# Shaping a minibinder against a Streptomyces SseB domain protein

A tryptophan lies on a strand of our target, sharing the surface with tyrosines, a phenylalanine and several polar side chains. The target is an SseB protein N-terminal domain-containing protein from Streptomyces, possibly a single domain of it, and the binder has 86 residues. Every structure and outcome here is a computational prediction, and none comes from an experiment.

Target sequence: MNEHTTQPARSIPPLSEQRPAVEALATLVEMFGSLPGGYITIHTRPFGGPVRLELQFDSPQDFEQWRTCLRIAPADVVLVASPGYTWLSAVGRCRGVDVEITGFGVPLTYKQATTQQVAGVTA

Starting binder: MSKEDFVEMIRNLRTTDDMKEFPDAFKKAMKELSKEEGKELLRVVVRAYKKYAAGAFPGSKVVANNLKVAAREKGIEDLFNEVMNE

This is the structural model for those sequences.
């Protein structure tokens, strides 16, 4: 028993609900098998919503290769930045499934690095 | 949140949504604890990180950095380094 709350139990959909994501992933492998691999997760929503893929990459360079192949415009790339984290994010599609790509290893700007340093010394 | 809650977060943390949630929760808990309570929380959570998250996915380095920064803010960064190197 993994749950300790009385909220509505998280509904775990049957495996077949992930089929569109599995098929999309298979298509990506067939079309883009020479691109850098990533950490791949299939996402379901507990109360509905379409399944999606997330691909995490260790570098902006790997991210850029995937962005180009998925035909995501550079203007649609989001720099997700906060004092605690920084990464590149973009969303493409394959076979009707959202494919979110994430690029880690983005160098901190001086402002971000200074902000983290100041936040680390509270007083 | 309890130590056990944070261990469970670390065990399940993989996606970018998860990574947005963790830093704020951990920073808040560390700010509310005494230095000695913070040391105990940090030990437990860093050990969980090493066991379940370190090297398991590209975003895990974000989590490691968050733990280090929170430890430094609490004045116990040496403890973070010690537990990471066990």
């Amino acid at each position: 028993m993994n749950e300790h709350t009385t909220q509505p139990a998280r509904s775990i959909p049957p495996l077949s609900e992930q089929r569109p994501a599995v098929e999309a992933l298979a298509t990506l492998v067939e079309m883009f098998g020479s691109l850098p691999g990533g950490y791949i997760t299939i996402h379901t929503r507990p109360f509905g919503g379409p399944v999606r893929l997330e691909l995490q990459f260790d570098s902006p360079q790997d991210f850029e290769q995937w962005r180009t192949c998925l035909r995501i415009a550079p203007a649609d790339v989001v720099l997700v930045a906060s004092p605690g984290y920084t990464w590149l994010s973009a969303v493409g599609r394959c076979r009707g499934v959202d494919v979110e790509i994430t690029g880690f290893g983005v160098p901190l700007t001086y402002k971000q690095a200074t902000t983290q340093q100041v936040a680390g010394v509270t007083a | 949140m309890s130590k056990e809650d944070f261990v469970e977060m670390i065990r399940n943390l993989r996606t970018t949504d998860d990574m947005k949630e963790f830093p704020d929760a951990f920073k808040k808990a560390m700010k509310e604890l005494s230095k000695e309570e913070g040391k105990e929380l940090l030990r437990v959570v860093v050990r969980a990180y090493k066991k379940y998250a370190a090297g398991a996915f590209p975003g895990s380095k974000v989590v490691a950095n968050n733990l280090k920064v929170a430890a430094r803010e609490k004045g116990i960064e040496d403890l973070f380094n010690e537990v990471m190197n066990e």

At the outset, the binder's helix 2 lies against target Tyr85, Trp87 and Phe104, while the loop leading into helix 4 meets target Tyr39 and Gln56. Each mutant is made from, and compared with, the best design so far, which we call the template.

## N66Y

Binder Asn66, in helix 4, only grazes target Gly84. What does a tyrosine do here?

The mutant is predicted to bind better and becomes the template. Tyr66 rests against target Tyr85, and binder Met19 gains contact and a backbone hydrogen bond with that same residue. The larger ring probably reaches surface that asparagine leaves uncovered.

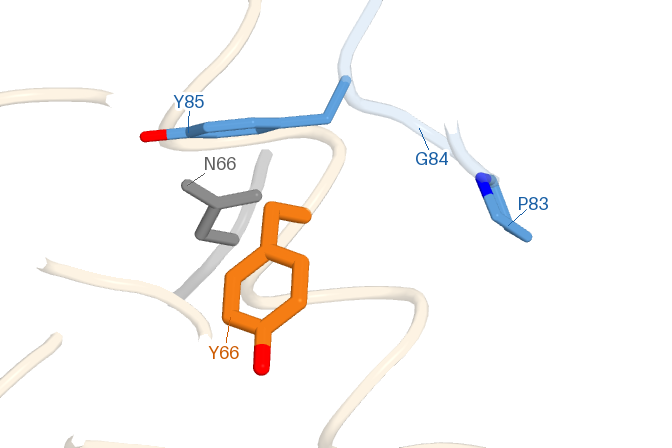
N66Y beside target Pro83, Gly84 and Tyr85, with the old side chain gray, the new one orange and target residues blue. Here and below, any dashes link polar atoms that lie close in one sampled model; only those that persist from model to model count as bonds in the text.

## F57L

Binder Phe57, in a loop, leans on target Tyr39. Can leucine do the same job?

It underperforms in silico. Leu57 still meets Tyr39, and binder Arg14 gains a hydrogen bond there, but binder Met19 and Tyr66 lose their hold on target Tyr85. The phenyl ring may help seat the wider interface.

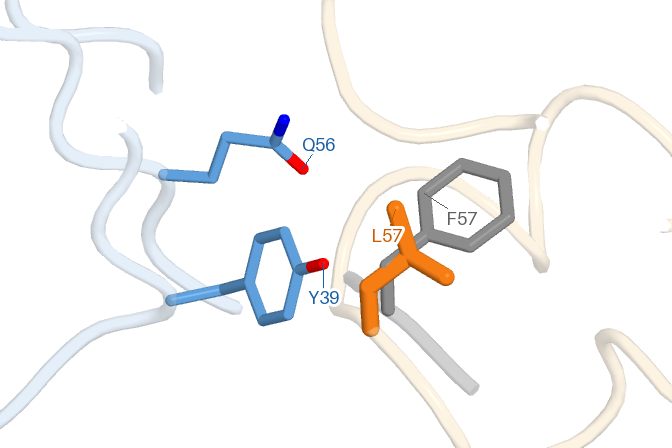
F57L with target Tyr39 and Gln56.

## M19D

From helix 2, binder Met19 touches target Tyr85, Trp87 and Phe104. How does aspartate fare in its place?

The substitution is predicted to be very harmful. No reliable pose emerges, so we cannot read new contacts, but burying a charge among aromatic rings is likely to be costly.

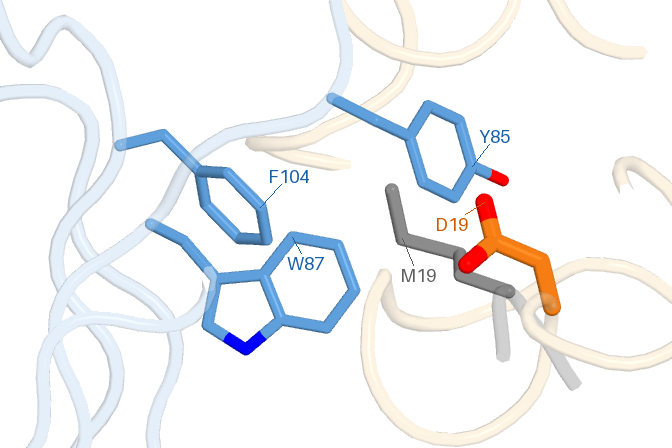
M19D laid onto the template's pose, with target Tyr85, Trp87 and Phe104.

## P23F

Binder Pro23, also in helix 2, contacts target Tyr85. What happens when it becomes phenylalanine?

This is predicted to strengthen binding, and we carry it forward. Phe23 reaches both Tyr85 and Trp87 of the target, while binder Tyr66 and Val69 settle against target Gly84. Broader coverage seems to outweigh the contacts lost between binder Met19 and target Tyr85, and some packing between binder Thr16 and target Glu54.

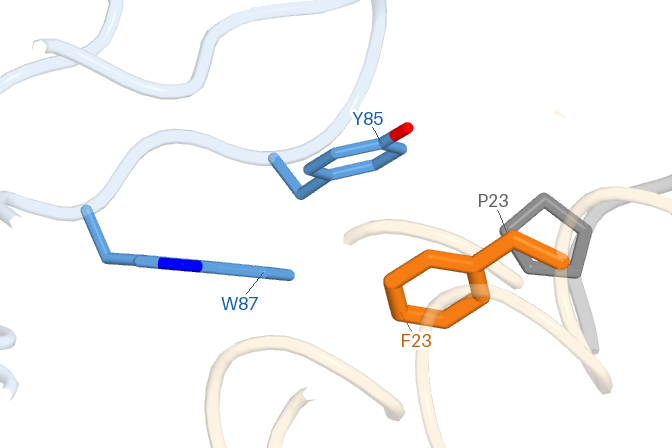
P23F with target Tyr85 and Trp87.

## M19Y

Binder Met19 now sits against target Trp87 and Phe104. Would tyrosine suit these neighbours?

The mutant is predicted to bind worse, although Tyr19 keeps both partners and adds a hydrogen bond to target Gln56. The contacts do not explain this; perhaps the space prefers a flexible, nonpolar chain.

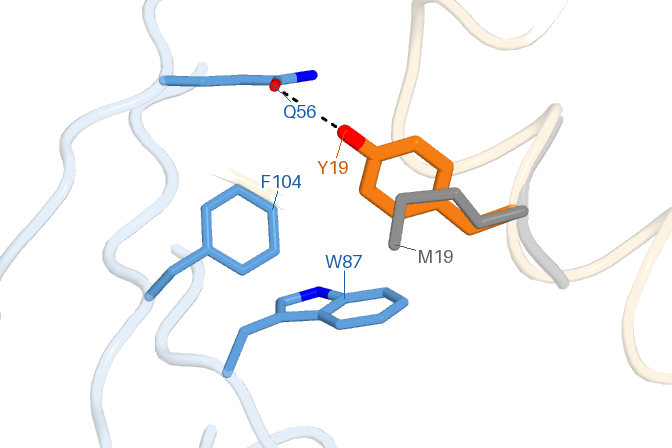
M19Y with target Gln56, Trp87 and Phe104.

## V62K

Binder Val62, in helix 4, nestles among target Tyr85, Trp87 and Phe104. What would you expect from lysine?

It is predicted to weaken binding greatly. Lys62 still touches Tyr85 and Phe104 but loses Trp87. Its charged tip probably gives up water in this nonpolar setting with no counter-charge in return.

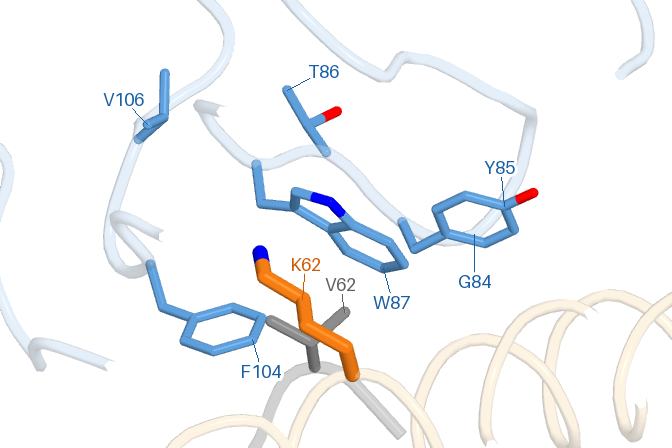
V62K amid target residues including Tyr85, Trp87 and Phe104.

## R14V

In the template, the binder's loop residue Arg14 lies along target Tyr39 and hydrogen-bonds to it, with a backbone hydrogen bond to target Gln56 as well. What if it becomes valine?

The substitution is predicted to be harmful. Val14 keeps the backbone bond and touches target Tyr39 and Thr41, but the hydrogen bond to Tyr39 is gone, which may account for the decline.

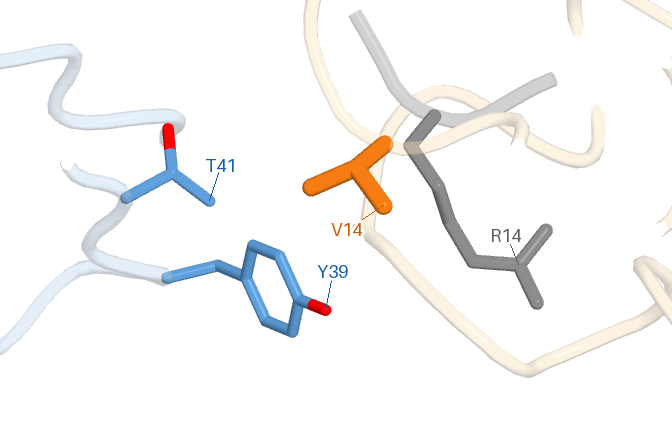
R14V with target Tyr39 and Thr41.

## V62M

Return to binder Val62 and its target partners Tyr85, Trp87 and Phe104. Does methionine change the picture?

It is predicted to be harmless but no improvement, so the template keeps valine. Met62 touches the same rings, suggesting that nonpolar character matters more here than exact shape.

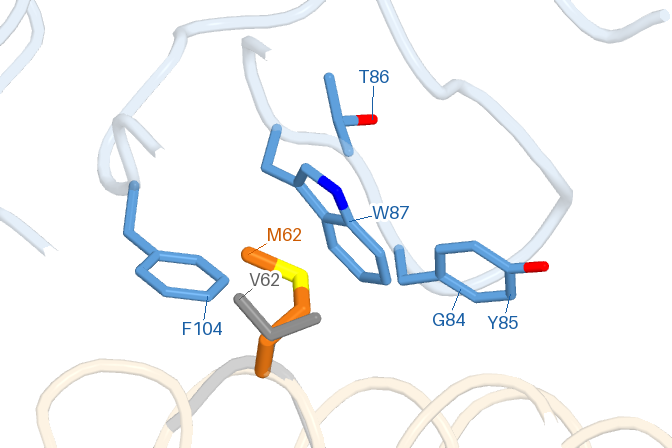
V62M amid target residues including Tyr85, Trp87 and Phe104.

## K20L

Binder Lys20, in helix 2, rests on target Trp87. How does leucine compare?

The mutant outperforms the template in silico and replaces it. Leu20 contacts target Tyr85 as well as Trp87, and binder Val69 now reaches target Pro83. Leucine plausibly offers these rings a better hydrocarbon surface, without a charge to accommodate.

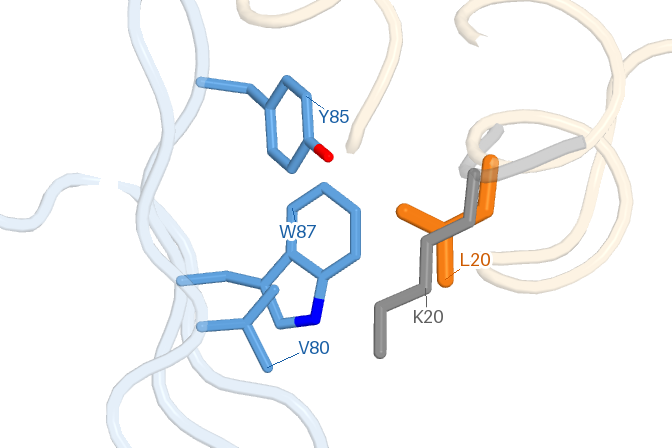
K20L with target Val80, Tyr85 and Trp87.

## G59V

Binder Gly59, at the start of helix 4, makes a backbone hydrogen bond to target Gln56. What follows from putting valine there?

The mutant is predicted to bind far worse. Val59 touches target Phe104, but the hydrogen bond disappears and the pose shifts. Binder Pro58 loses target Gln56 and Phe104, and binder Val62 loses target Tyr85. Apparently this close approach leaves no room for a branched side chain.

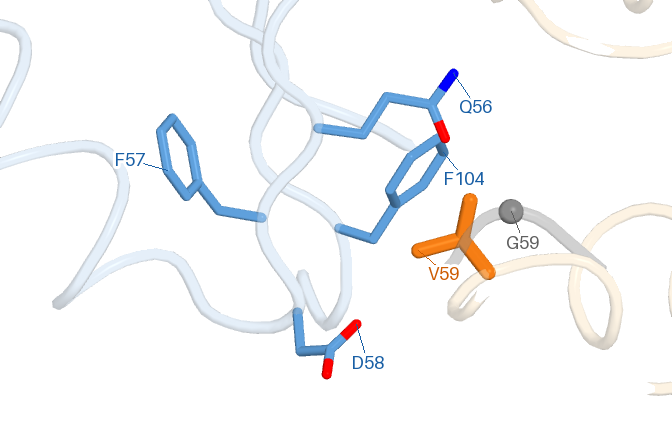
G59V with target Gln56, Phe57, Asp58 and Phe104.

## P58Y

Next door, the binder's loop residue Pro58 fits among target Tyr39, Gln56, Asp58 and Phe104. Is tyrosine a gain or a loss?

It is predicted to weaken binding. Tyr58 keeps those partners and adds target Gly38 and Phe57, so contacts alone offer no explanation. Proline's constrained backbone may hold the loop in shape.

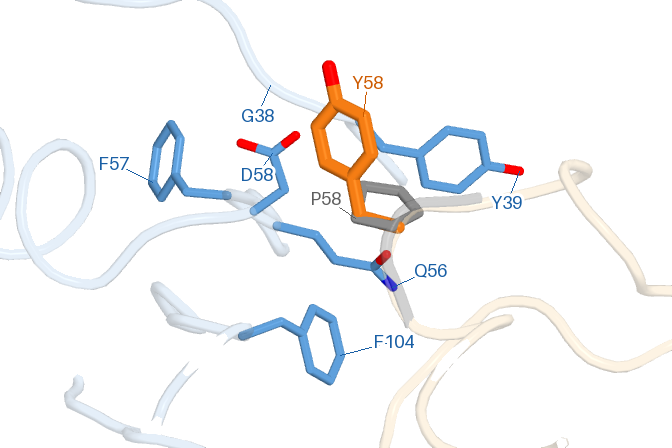
P58Y amid target residues including Gly38, Tyr39, Gln56 and Phe104.

## R14M

Binder Arg14 engages target Tyr39 and Gln56. Can methionine, another long side chain, stand in?

This mutant underperforms in silico. Met14 retains only the backbone bond to Gln56, and binder Asp17 ends up near the like-charged target Glu100. Losing Tyr39 is a likely cause, perhaps compounded by repulsion.

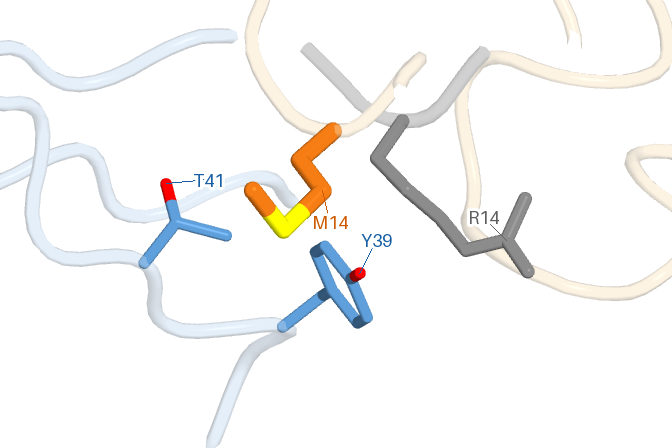
R14M with target Tyr39 and Thr41.

## P58L

Consider binder Pro58 again, surrounded by target Tyr39, Gln56, Asp58 and Phe104. What about leucine?

Predicted binding is much worse. Leu58 preserves these contacts and also reaches target Phe57. As with tyrosine, the cost may lie in giving up proline's compact, rigid ring.

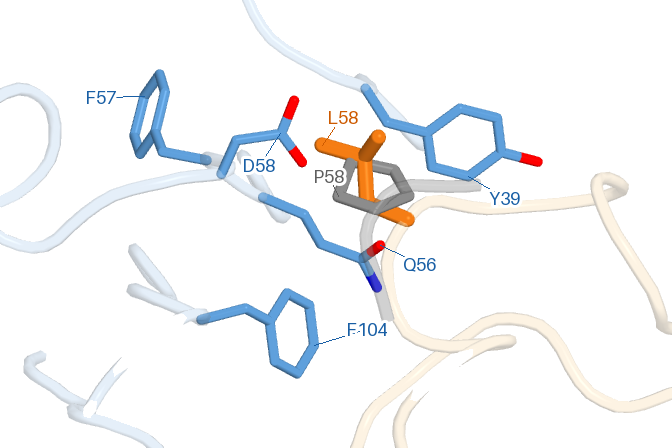
P58L with target Tyr39, Gln56, Phe57, Asp58 and Phe104.

## V69A

Binder Val69, in helix 4, covers Pro83 and Gly84 in a target loop. What does trimming it to alanine do?

The substitution is predicted to be harmful. Ala69 merely brushes Gly84, and binder Asn65 loses its hydrogen bond to that residue's backbone. Valine's bulk probably steadies the helix against this loop.

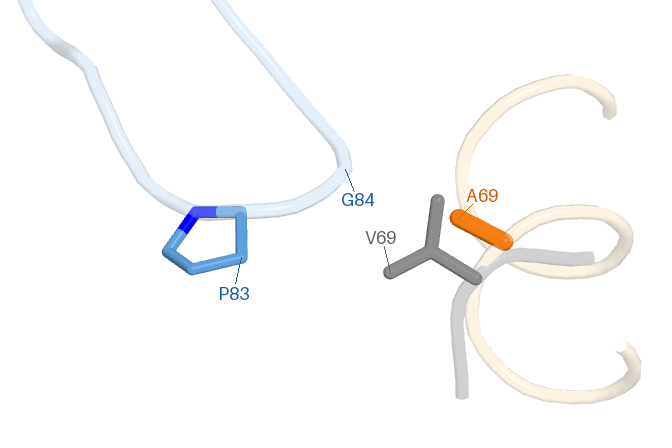
V69A with target Pro83 and Gly84.

## R14W

Binder Arg14 lies against the ring of target Tyr39 and bonds to it. How does tryptophan fare there?

It is predicted to bind worse. Trp14 keeps the backbone bond to target Gln56 but loses Tyr39. Valine, methionine and tryptophan all forfeit the hydrogen bond to Tyr39, which suggests that this bond, or arginine's charge, matters.

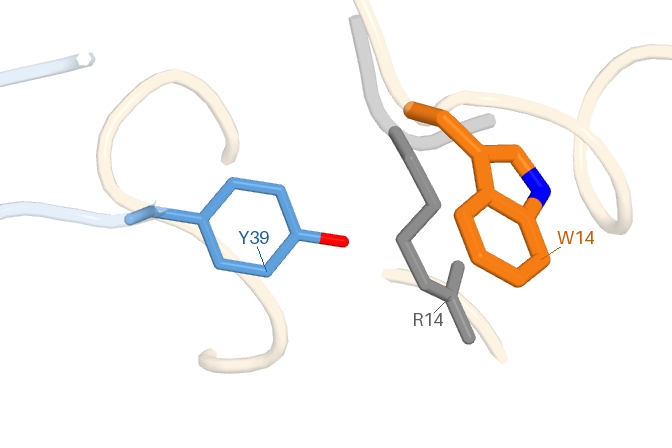
R14W with target Tyr39.

## F57N

Binder Phe57 also adjoins target Tyr39. Does a small, polar asparagine suit that spot?

The substitution is predicted to weaken binding. Asn57 still touches Tyr39, and binder Pro58 gains target Phe57, so no lost contact explains it. Taken with the leucine result, this hints that Tyr39 prefers an aromatic partner at this position.

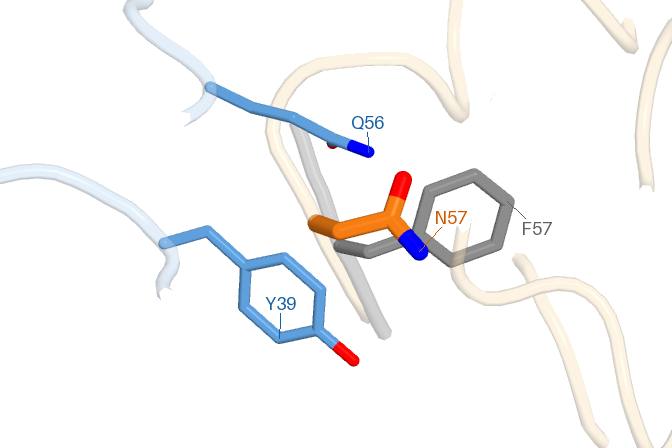
F57N with target Tyr39 and Gln56.

## What this target wants from a binder

The best design is N66Y/P23F/K20L. It is predicted to bind far better than the starting binder, and its interface is modelled with confidence.

Final binder: MSKEDFVEMIRNLRTTDDMLEFFDAFKKAMKELSKEEGKELLRVVVRAYKKYAAGAFPGSKVVANYLKVAAREKGIEDLFNEVMNE

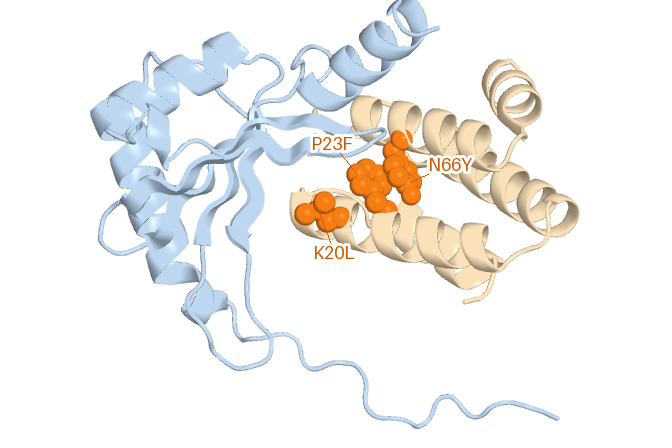
The final complex, with the target pale blue, the binder pale orange and the side chains changed by N66Y/P23F/K20L as orange spheres.

The predictions favor nonpolar and aromatic coverage of target Tyr85, Trp87 and Phe104. Binder Leu20, Phe23 and Tyr66 extend that coverage, around a flexible methionine at position 19 and valine or methionine at 62. At the edge, binder Val69 supplies enough bulk to reach target Pro83 and Gly84.

Around target Tyr39 and Gln56, the predictions favor keeping the binder's hydrogen-bonding Arg14, aromatic Phe57, rigid Pro58 and tiny Gly59. Binder Thr16 hydrogen-bonds to target Glu54, and binder Asp17 forms a salt bridge with target Arg52, though no mutant tests either.

The models argue most strongly against charged residues at binder positions 19 and 62, leucine at 58 and valine at 59. They also caution against judging by added contacts, since a larger side chain can touch more of this target and still be predicted to bind worse.